The starting design, an 87-residue helical minibinder, had no reliably defined position on its target, a bacterial SnoaL-like domain-containing protein. All structures and binding effects described here were computed, and confirming them would take experiments.

Target sequence: MSDSISTFFDAWQIEDANDRLDQITRAVTVGILYDDPRTPNTVTGIDALSHYVGMFSANAPGWSAKVVSKDTIGNVTRANIAFSGLDPDGVEKTQIGQYFVEKEGDLISRMVGFVGTGEQ

Starting binder sequence: SKYYEEAFKEASEEFAEEGIDVEKTLEELEELLEKAPPGIKEDYNFRFERMEYNVDKAKSLEEAKQIILNFLEYAVMLHKALKRQLQ

Predicted complex (target, then binder):
């Protein structure tokens, strides 16, 4: 069984809006709160989050997100995510994001993402 | 690209109906990106290049316009986020 964090990030490669919404619904709570450096306000709820994810995947077809590592202390999981795909020249590109995740039961209730790992 | 200029104009008009001046927004965004963490600027530049590449391959004005709309939605959102964070 995949955990909710992997289930969520697997949705980043899904181009069909209905399939993406279904995938995200399996990973997050109804009241999910999502922030990252590109969100002007907290993205709240499954529909808004699915639209947000879809906007980025539509701009980068063929890209995917994979969980590279994670650790948990208390109710917070730190997850390192590799976003990767081919540029127009066929060269693979990778960008790392670091997400801090809280859950209610098995489902994600809050996510905050950052660019890189913070060490540079 | 034979569709780029017309598609960009049409996409920009949709944002103008919502009170957003796309050209001014992109100018301000590019200035803000100089102050943003390098990863944010790199991602913006990569998505802009990809938008141009995909528009060049578009088979119709409607397809090109949709590609540009997707990019502009991202850029407008990023502009708002950086204004909150850096100003």
């Amino acid at each position: 069984m995949s955990d909710s964090i992997s289930t969520f990030f697997d949705a980043w490669q899904i181009e069909d809006a209905n399939d993406r919404l279904d995938q995200i619904t399996r990973a997050v709570t109804v009241g999910i709160l999502y922030d990252d450096p590109r969100t002007p306000n907290t993205v709240t709820g499954i529909d808004a989050l699915s639209h947000y994810v879809g906007m980025f995947s539509a701009n980068a077809p063929g890209w995917s997100a994979k969980v590279v590592s994670k650790d948990t202390i208390g109710n917070v999981t730190r997850a390192n995510i590799a976003f990767s795909g081919l540029d127009p020249d066929g060269v693979e590109k990778t960008q790392i994001g670091q997400y801090f995740v809280e859950k209610e039961g098995d489902l994600i209730s809050r996510m905050v993402g950052f660019v890189g790992t913070g060490e540079q | 690209s034979k569709y780029y200029e017309e598609a960009f104009k049409e996409a920009s008009e949709e944002f103008a109906e919502e009170g957003i001046d796309v050209e001014k927004t992109l100018e301000e965004l590019e200035e803000l990106l100089e102050k943003a963490p390098p990863g944010i600027k790199e991602d913006y530049n990569f998505r802009f290049e990809r938008m141009e590449y995909n528009v060049d391959k578009a088979k119709s004005l409607e397809e090109a316009k949709q590609i540009i709309l997707n990019f502009l939605e991202y850029a407008v959102m990023l502009h708002k986020a950086l204004k909150r964070q850096l100003q």

## Candidate 1: D43->E

Binder D43, in helix 3, had no assignable contacts in the starting design. Predicted affinity rose with glutamate, making this candidate the current lead. E43 lay against target R38 and F56 and formed a salt bridge with R38. The extra methylene probably brought the carboxylate within reach of the arginine.

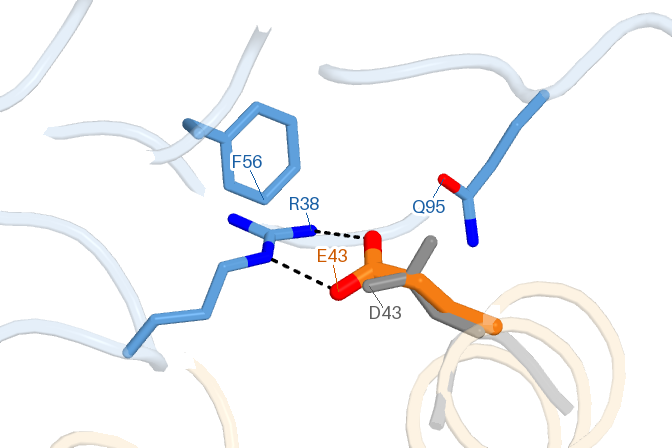
D43->E near target R38, F56 and Q95, with the old side chain gray, the new one orange and target residues blue. Here and below, any dashes link polar atoms that lie close in one sampled model; some don't hold up in repeat predictions, and the text doesn't count them.

## Candidate 2: P37->K/Y74->W

Binder P37, in a loop, made no consistent contact, while Y74 in helix 4 rested on target F56. The pair was computed to be strongly unfavorable, and the binder could no longer be placed reliably. Crowding by tryptophan or loss of proline's rigidity could have been responsible.

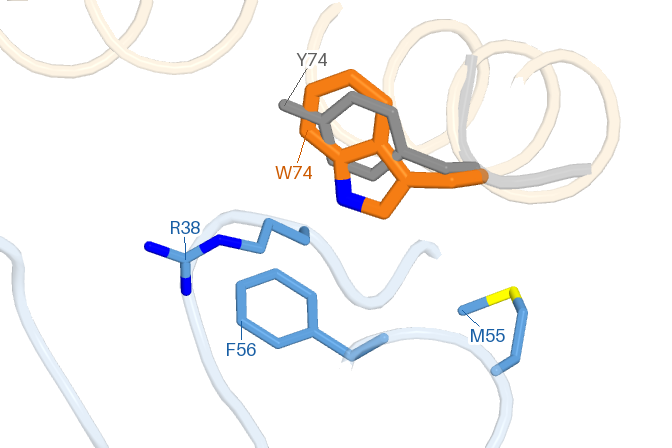
Y74->W overlaid on the current lead's pose, near target R38, M55 and F56.

## Candidate 3: E43->Y/R50->K

Both mutations lay in helix 3. E43 contacted target R38 and F56, while R50 touched target A60 and P88 and hydrogen-bonded to the backbone of P61 and L86. Predicted affinity fell sharply, leaving no dependable pose. Losing the E43 salt bridge was a plausible cause, although the lysine may have contributed.

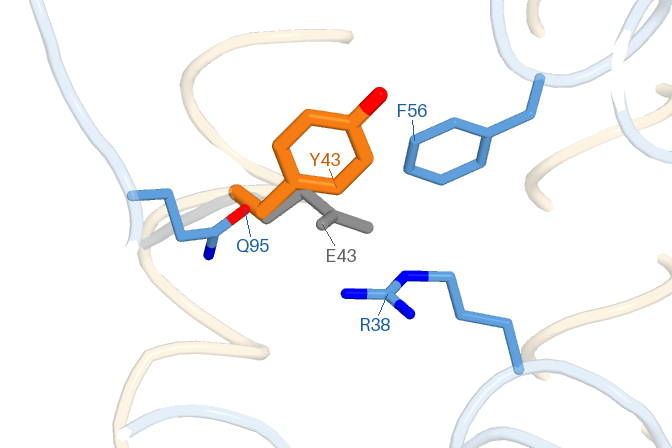
E43->Y overlaid on the current lead's pose, near target R38, F56 and Q95.

## Candidate 4: F46->L

F46, in helix 3, sat against target W63 and D87. Leucine was computed to be highly unfavorable, and the binding orientation became uncertain. The smaller aliphatic side chain probably could not replace an aromatic ring beside the tryptophan.

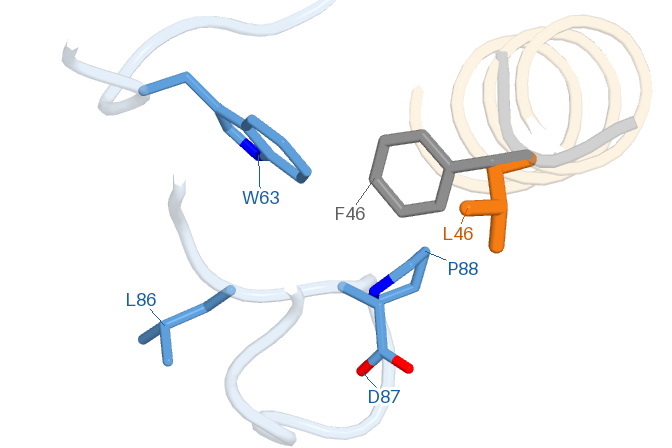
F46->L overlaid on the current lead's pose, near target W63 and D87.

## Candidate 5: E73->D

E73, in helix 4, hydrogen-bonded to target H51 and leaned on M55. With aspartate, predicted affinity fell steeply and no clear pose emerged. Because the charge was conserved, side-chain reach appeared to matter.

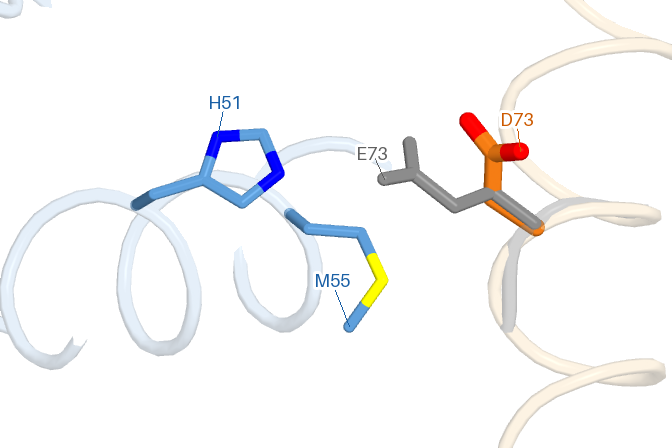
E73->D overlaid on the current lead's pose, near target H51 and M55.

## Candidate 6: M51->Q

M51, in helix 3, only grazed target N59. Predicted affinity was essentially unchanged, and the mutation was not kept. Glutamine made the same marginal contact, suggesting that this position contributed little to the interface.

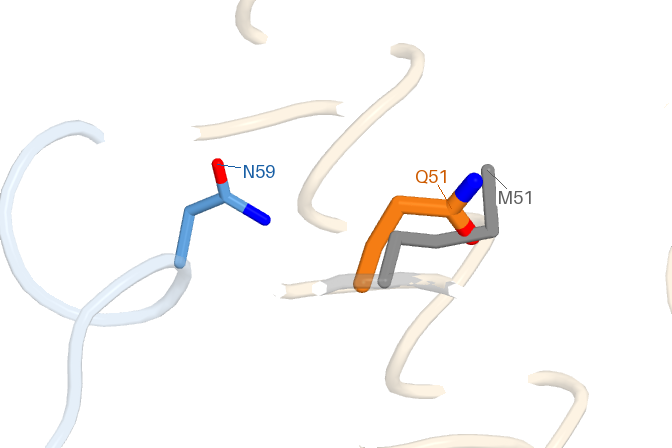
M51->Q beside target N59.

## Candidate 7: F46->I

Isoleucine replaced the helix 3 phenylalanine that met target W63 and D87. The mutation was computed to be strongly unfavorable, with no well-defined placement. Together with the leucine result, this suggested that the site needed the ring's size or flat shape as well as its hydrophobicity.

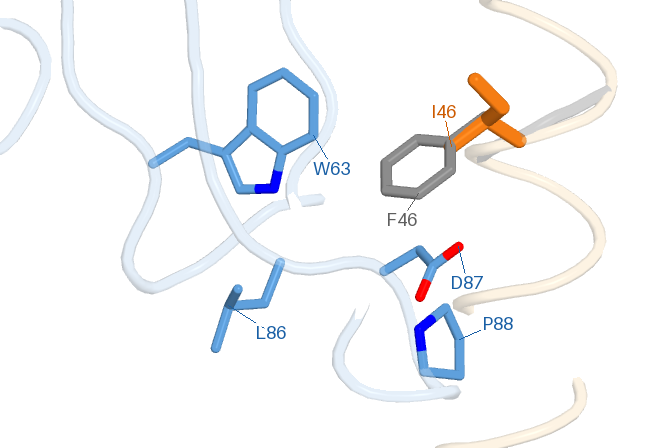
F46->I overlaid on the current lead's pose, near target W63 and D87.

## Candidate 8: R50->L

R50 reached from helix 3 to target A60 and P88 and hydrogen-bonded to the P61 and L86 backbone. Predicted affinity rose greatly with leucine, which joined E43 in the current lead. L50 gave up the hydrogen bonds but kept the A60 and P88 contacts. Binder E49, Y74 and A81 also gained contacts with target P88, N59 and T39, respectively. Leucine probably suited the nonpolar alanine and proline surface while avoiding the cost of partly burying a charge.

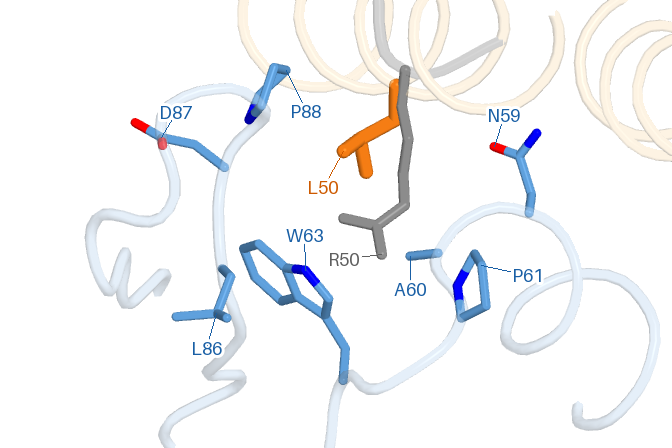
R50->L among target A60, P61, L86 and P88.

## Candidate 9: P38->E/Y53->K

Binder loop residue P38 brushed target V115 and Q120, and Y53 in helix 3 lay on target P88. The pair was computed to be unfavorable. E38 made no stable contact, although K53 still reached P88 and binder F46 now did too. Losing either the ring against P88 or the loop's stiffening proline could explain the result.

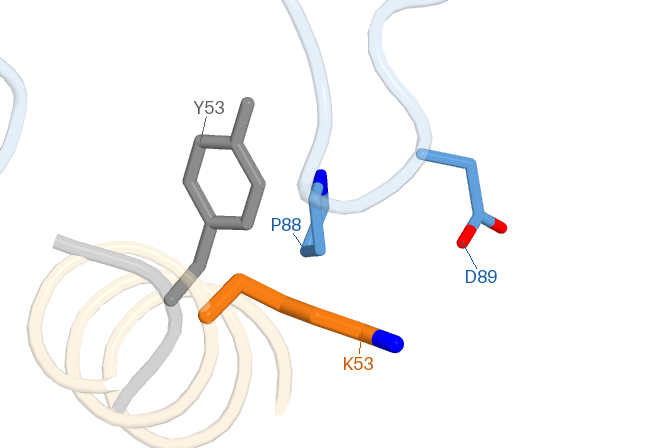
Y53->K near target P88 and D89.

## Candidate 10: R47->I/R84->K

R47, in helix 3, lay against target F56 and N59, hydrogen-bonding to N59 and the F56 backbone. R84, in helix 4, touched target P40 and hydrogen-bonded to its backbone and to N41. Predicted affinity rose, and both mutations entered the current lead.

K84 preserved the arginine's contacts, while I47 kept the packing without the hydrogen bonds. Binder N70 and F71 gained backbone hydrogen bonds to target N59, whereas binder I40 lost contact with target V115 and Y74 with N59. The compact isoleucine may have let N59 settle against helix 4, but neither mutation was tested alone.

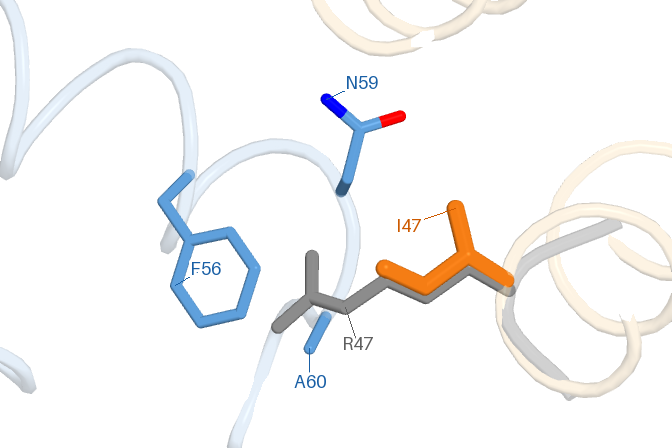
R47->I near target F56, N59 and A60.

## Candidate 11: Q85->R

Q85, near the end of helix 4, hydrogen-bonded to the backbone of target P37. Arginine was computed to be neutral and was not adopted. It made no persistent contact, so the original bond probably added little.

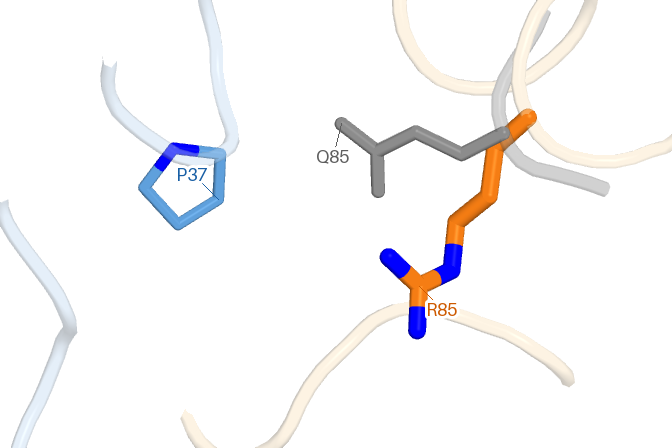
Q85->R beside target P37.

## Candidate 12: E73->D/M77->A

In helix 4, E73 engaged target H51 and M55, and M77 nestled among target R38, P40, Y52 and M55. Predicted affinity fell. D73 kept M55 but lost the H51 bond, and A77 only skimmed R38 and P40. Binder A81 lost its packing against target T39 and P40, while Y74 gained target R38. Both shortened side chains may have contributed, given the earlier result for D73 alone.

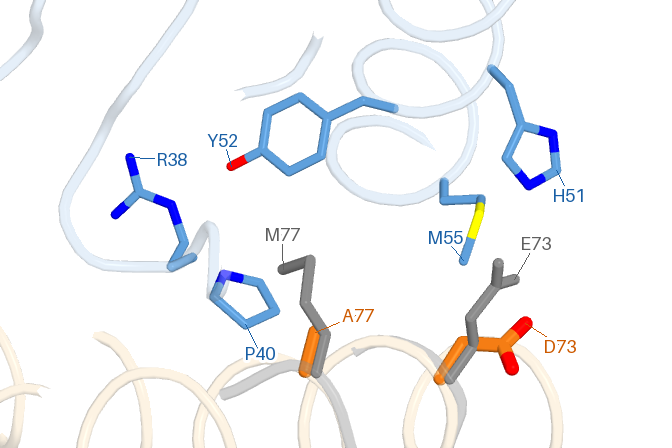
E73->D/M77->A near target R38, P40, H51, Y52 and M55.

## Candidate 13: M77->F

Binder M77 occupied the patch formed by target R38, P40, Y52 and M55. Phenylalanine was computed to be unfavorable. It retained all those partners and added target T39, so the contacts did not explain the result. Flexible methionine may have fitted more comfortably than a rigid ring.

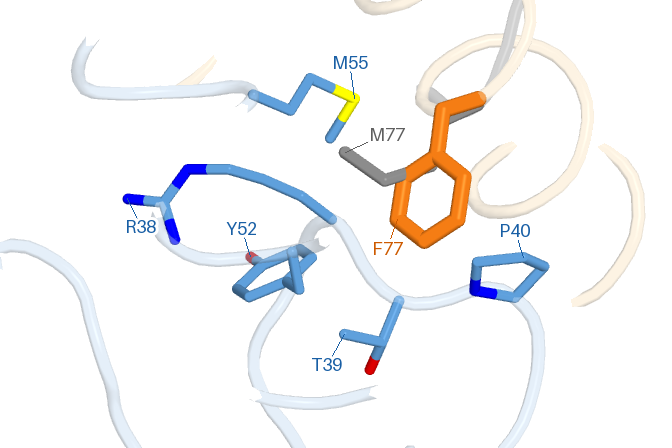
M77->F among target R38, T39, P40, Y52 and M55.

## Candidate 14: F71->I

F71, in helix 4, hydrogen-bonded through its backbone to target N59. Predicted affinity held steady, and the current lead stood. The bond survived, as expected for a main-chain interaction. Binder N70 gained target A58, while E43 and Y74 lost target F56 at no apparent net cost.

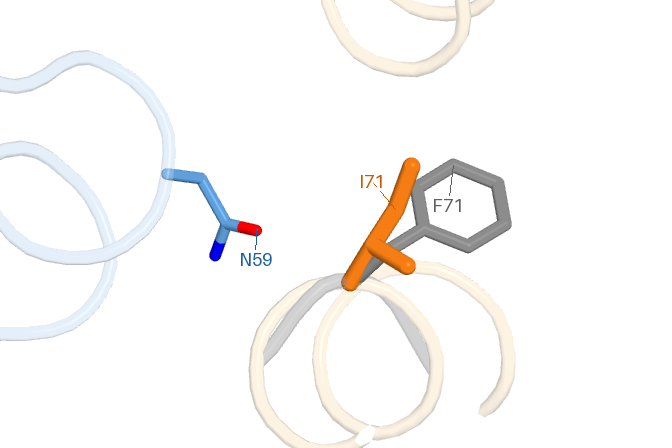
F71->I beside target N59.

## Candidate 15: I40->Y/A81->G

I40, in helix 3, touched target P37, and A81, in helix 4, fitted against target R38, T39 and P40. Predicted affinity fell sharply. Y40 still met P37, but G81 retained only faint contact with R38 and P40. Glycine probably removed close packing and weakened the helix, although a penalty from tyrosine could not be excluded.

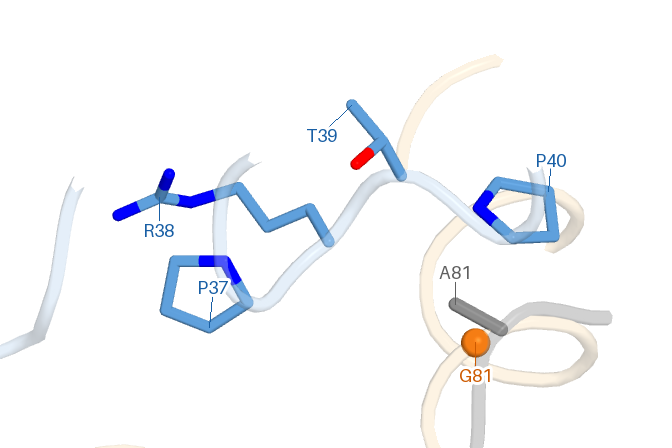
A81->G near target P37, R38, T39 and P40.

## Candidate 16: I40->E

Glutamate replaced the helix 3 isoleucine beside target P37. The mutation was computed to be neutral and was not retained. E40 touched target P37 and V115, and binder Y74 gained target R38. These gains may have offset the loss of binder E43's packing against target R38 and F56 and of E73's bond to target H51.

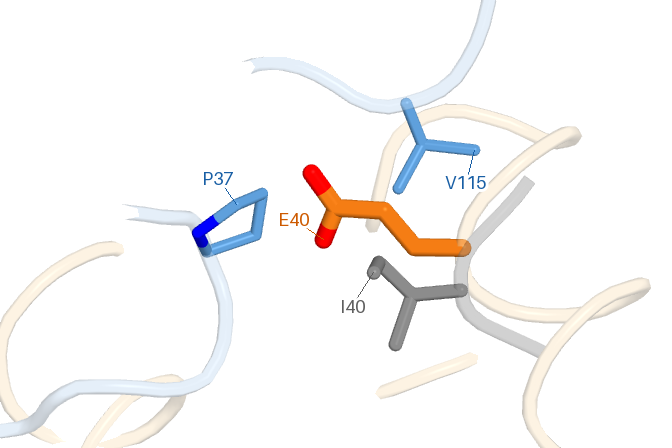
I40->E near target P37 and V115.

## Candidate 17: G39->D/E49->F

Binder loop residue G39 lightly touched target V115, and E49 in helix 3 met target P88. Predicted affinity stayed about level, so the current lead was kept. D39 rested on V115 and made a backbone hydrogen bond to target Q95, while F49 stayed on P88. Binder I40 gained V115 and E43 bonded to Q95, but E43 lost target F56 and L50 lost target A60. The changes apparently balanced.

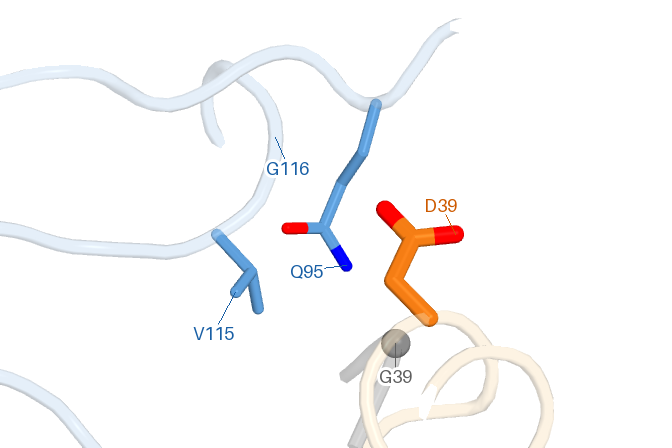
G39->D near target Q95, V115 and G116.

## Final design and target preferences

Candidate 10 was the best overall, carrying D43->E/R47->I/R50->L/R84->K, with predicted affinity far above that of the starting design.

Final binder sequence: SKYYEEAFKEASEEFAEEGIDVEKTLEELEELLEKAPPGIKEEYNFIFELMEYNVDKAKSLEEAKQIILNFLEYAVMLHKALKKQLQ

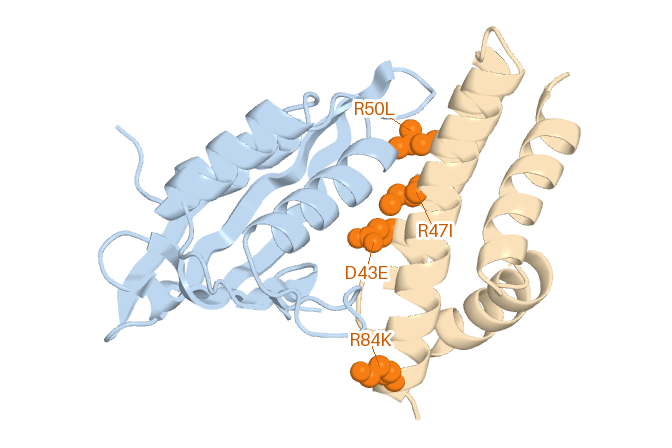
The final complex, with the target pale blue, the binder pale orange and side chains that differ from the start shown as orange spheres.

The predictions favored an interface carried by binder helices 3 and 4. On helix 3, they favored glutamate at 43 to reach target R38, phenylalanine at 46 against target W63, and leucine at 50 on target A60 and P88. Isoleucine at 47, against target F56 and N59, was favored jointly with lysine at 84, beside target P40 and N41. On helix 4, glutamate at 73 suited target H51, and methionine at 77 suited the patch around target Y52 and M55. Support for keeping binder Y53, Y74 and A81 came only from paired mutations.

The substitutions tried at binder positions 39, 49, 51, 71 and 85 were tolerated, as was glutamate at 40. The predictions argued against shortening the acids at 43 and 73, replacing the ring at 46 with a branched aliphatic side chain, or placing phenylalanine at 77. Reach and shape appeared to matter more than simply adding contacts or hydrogen bonds.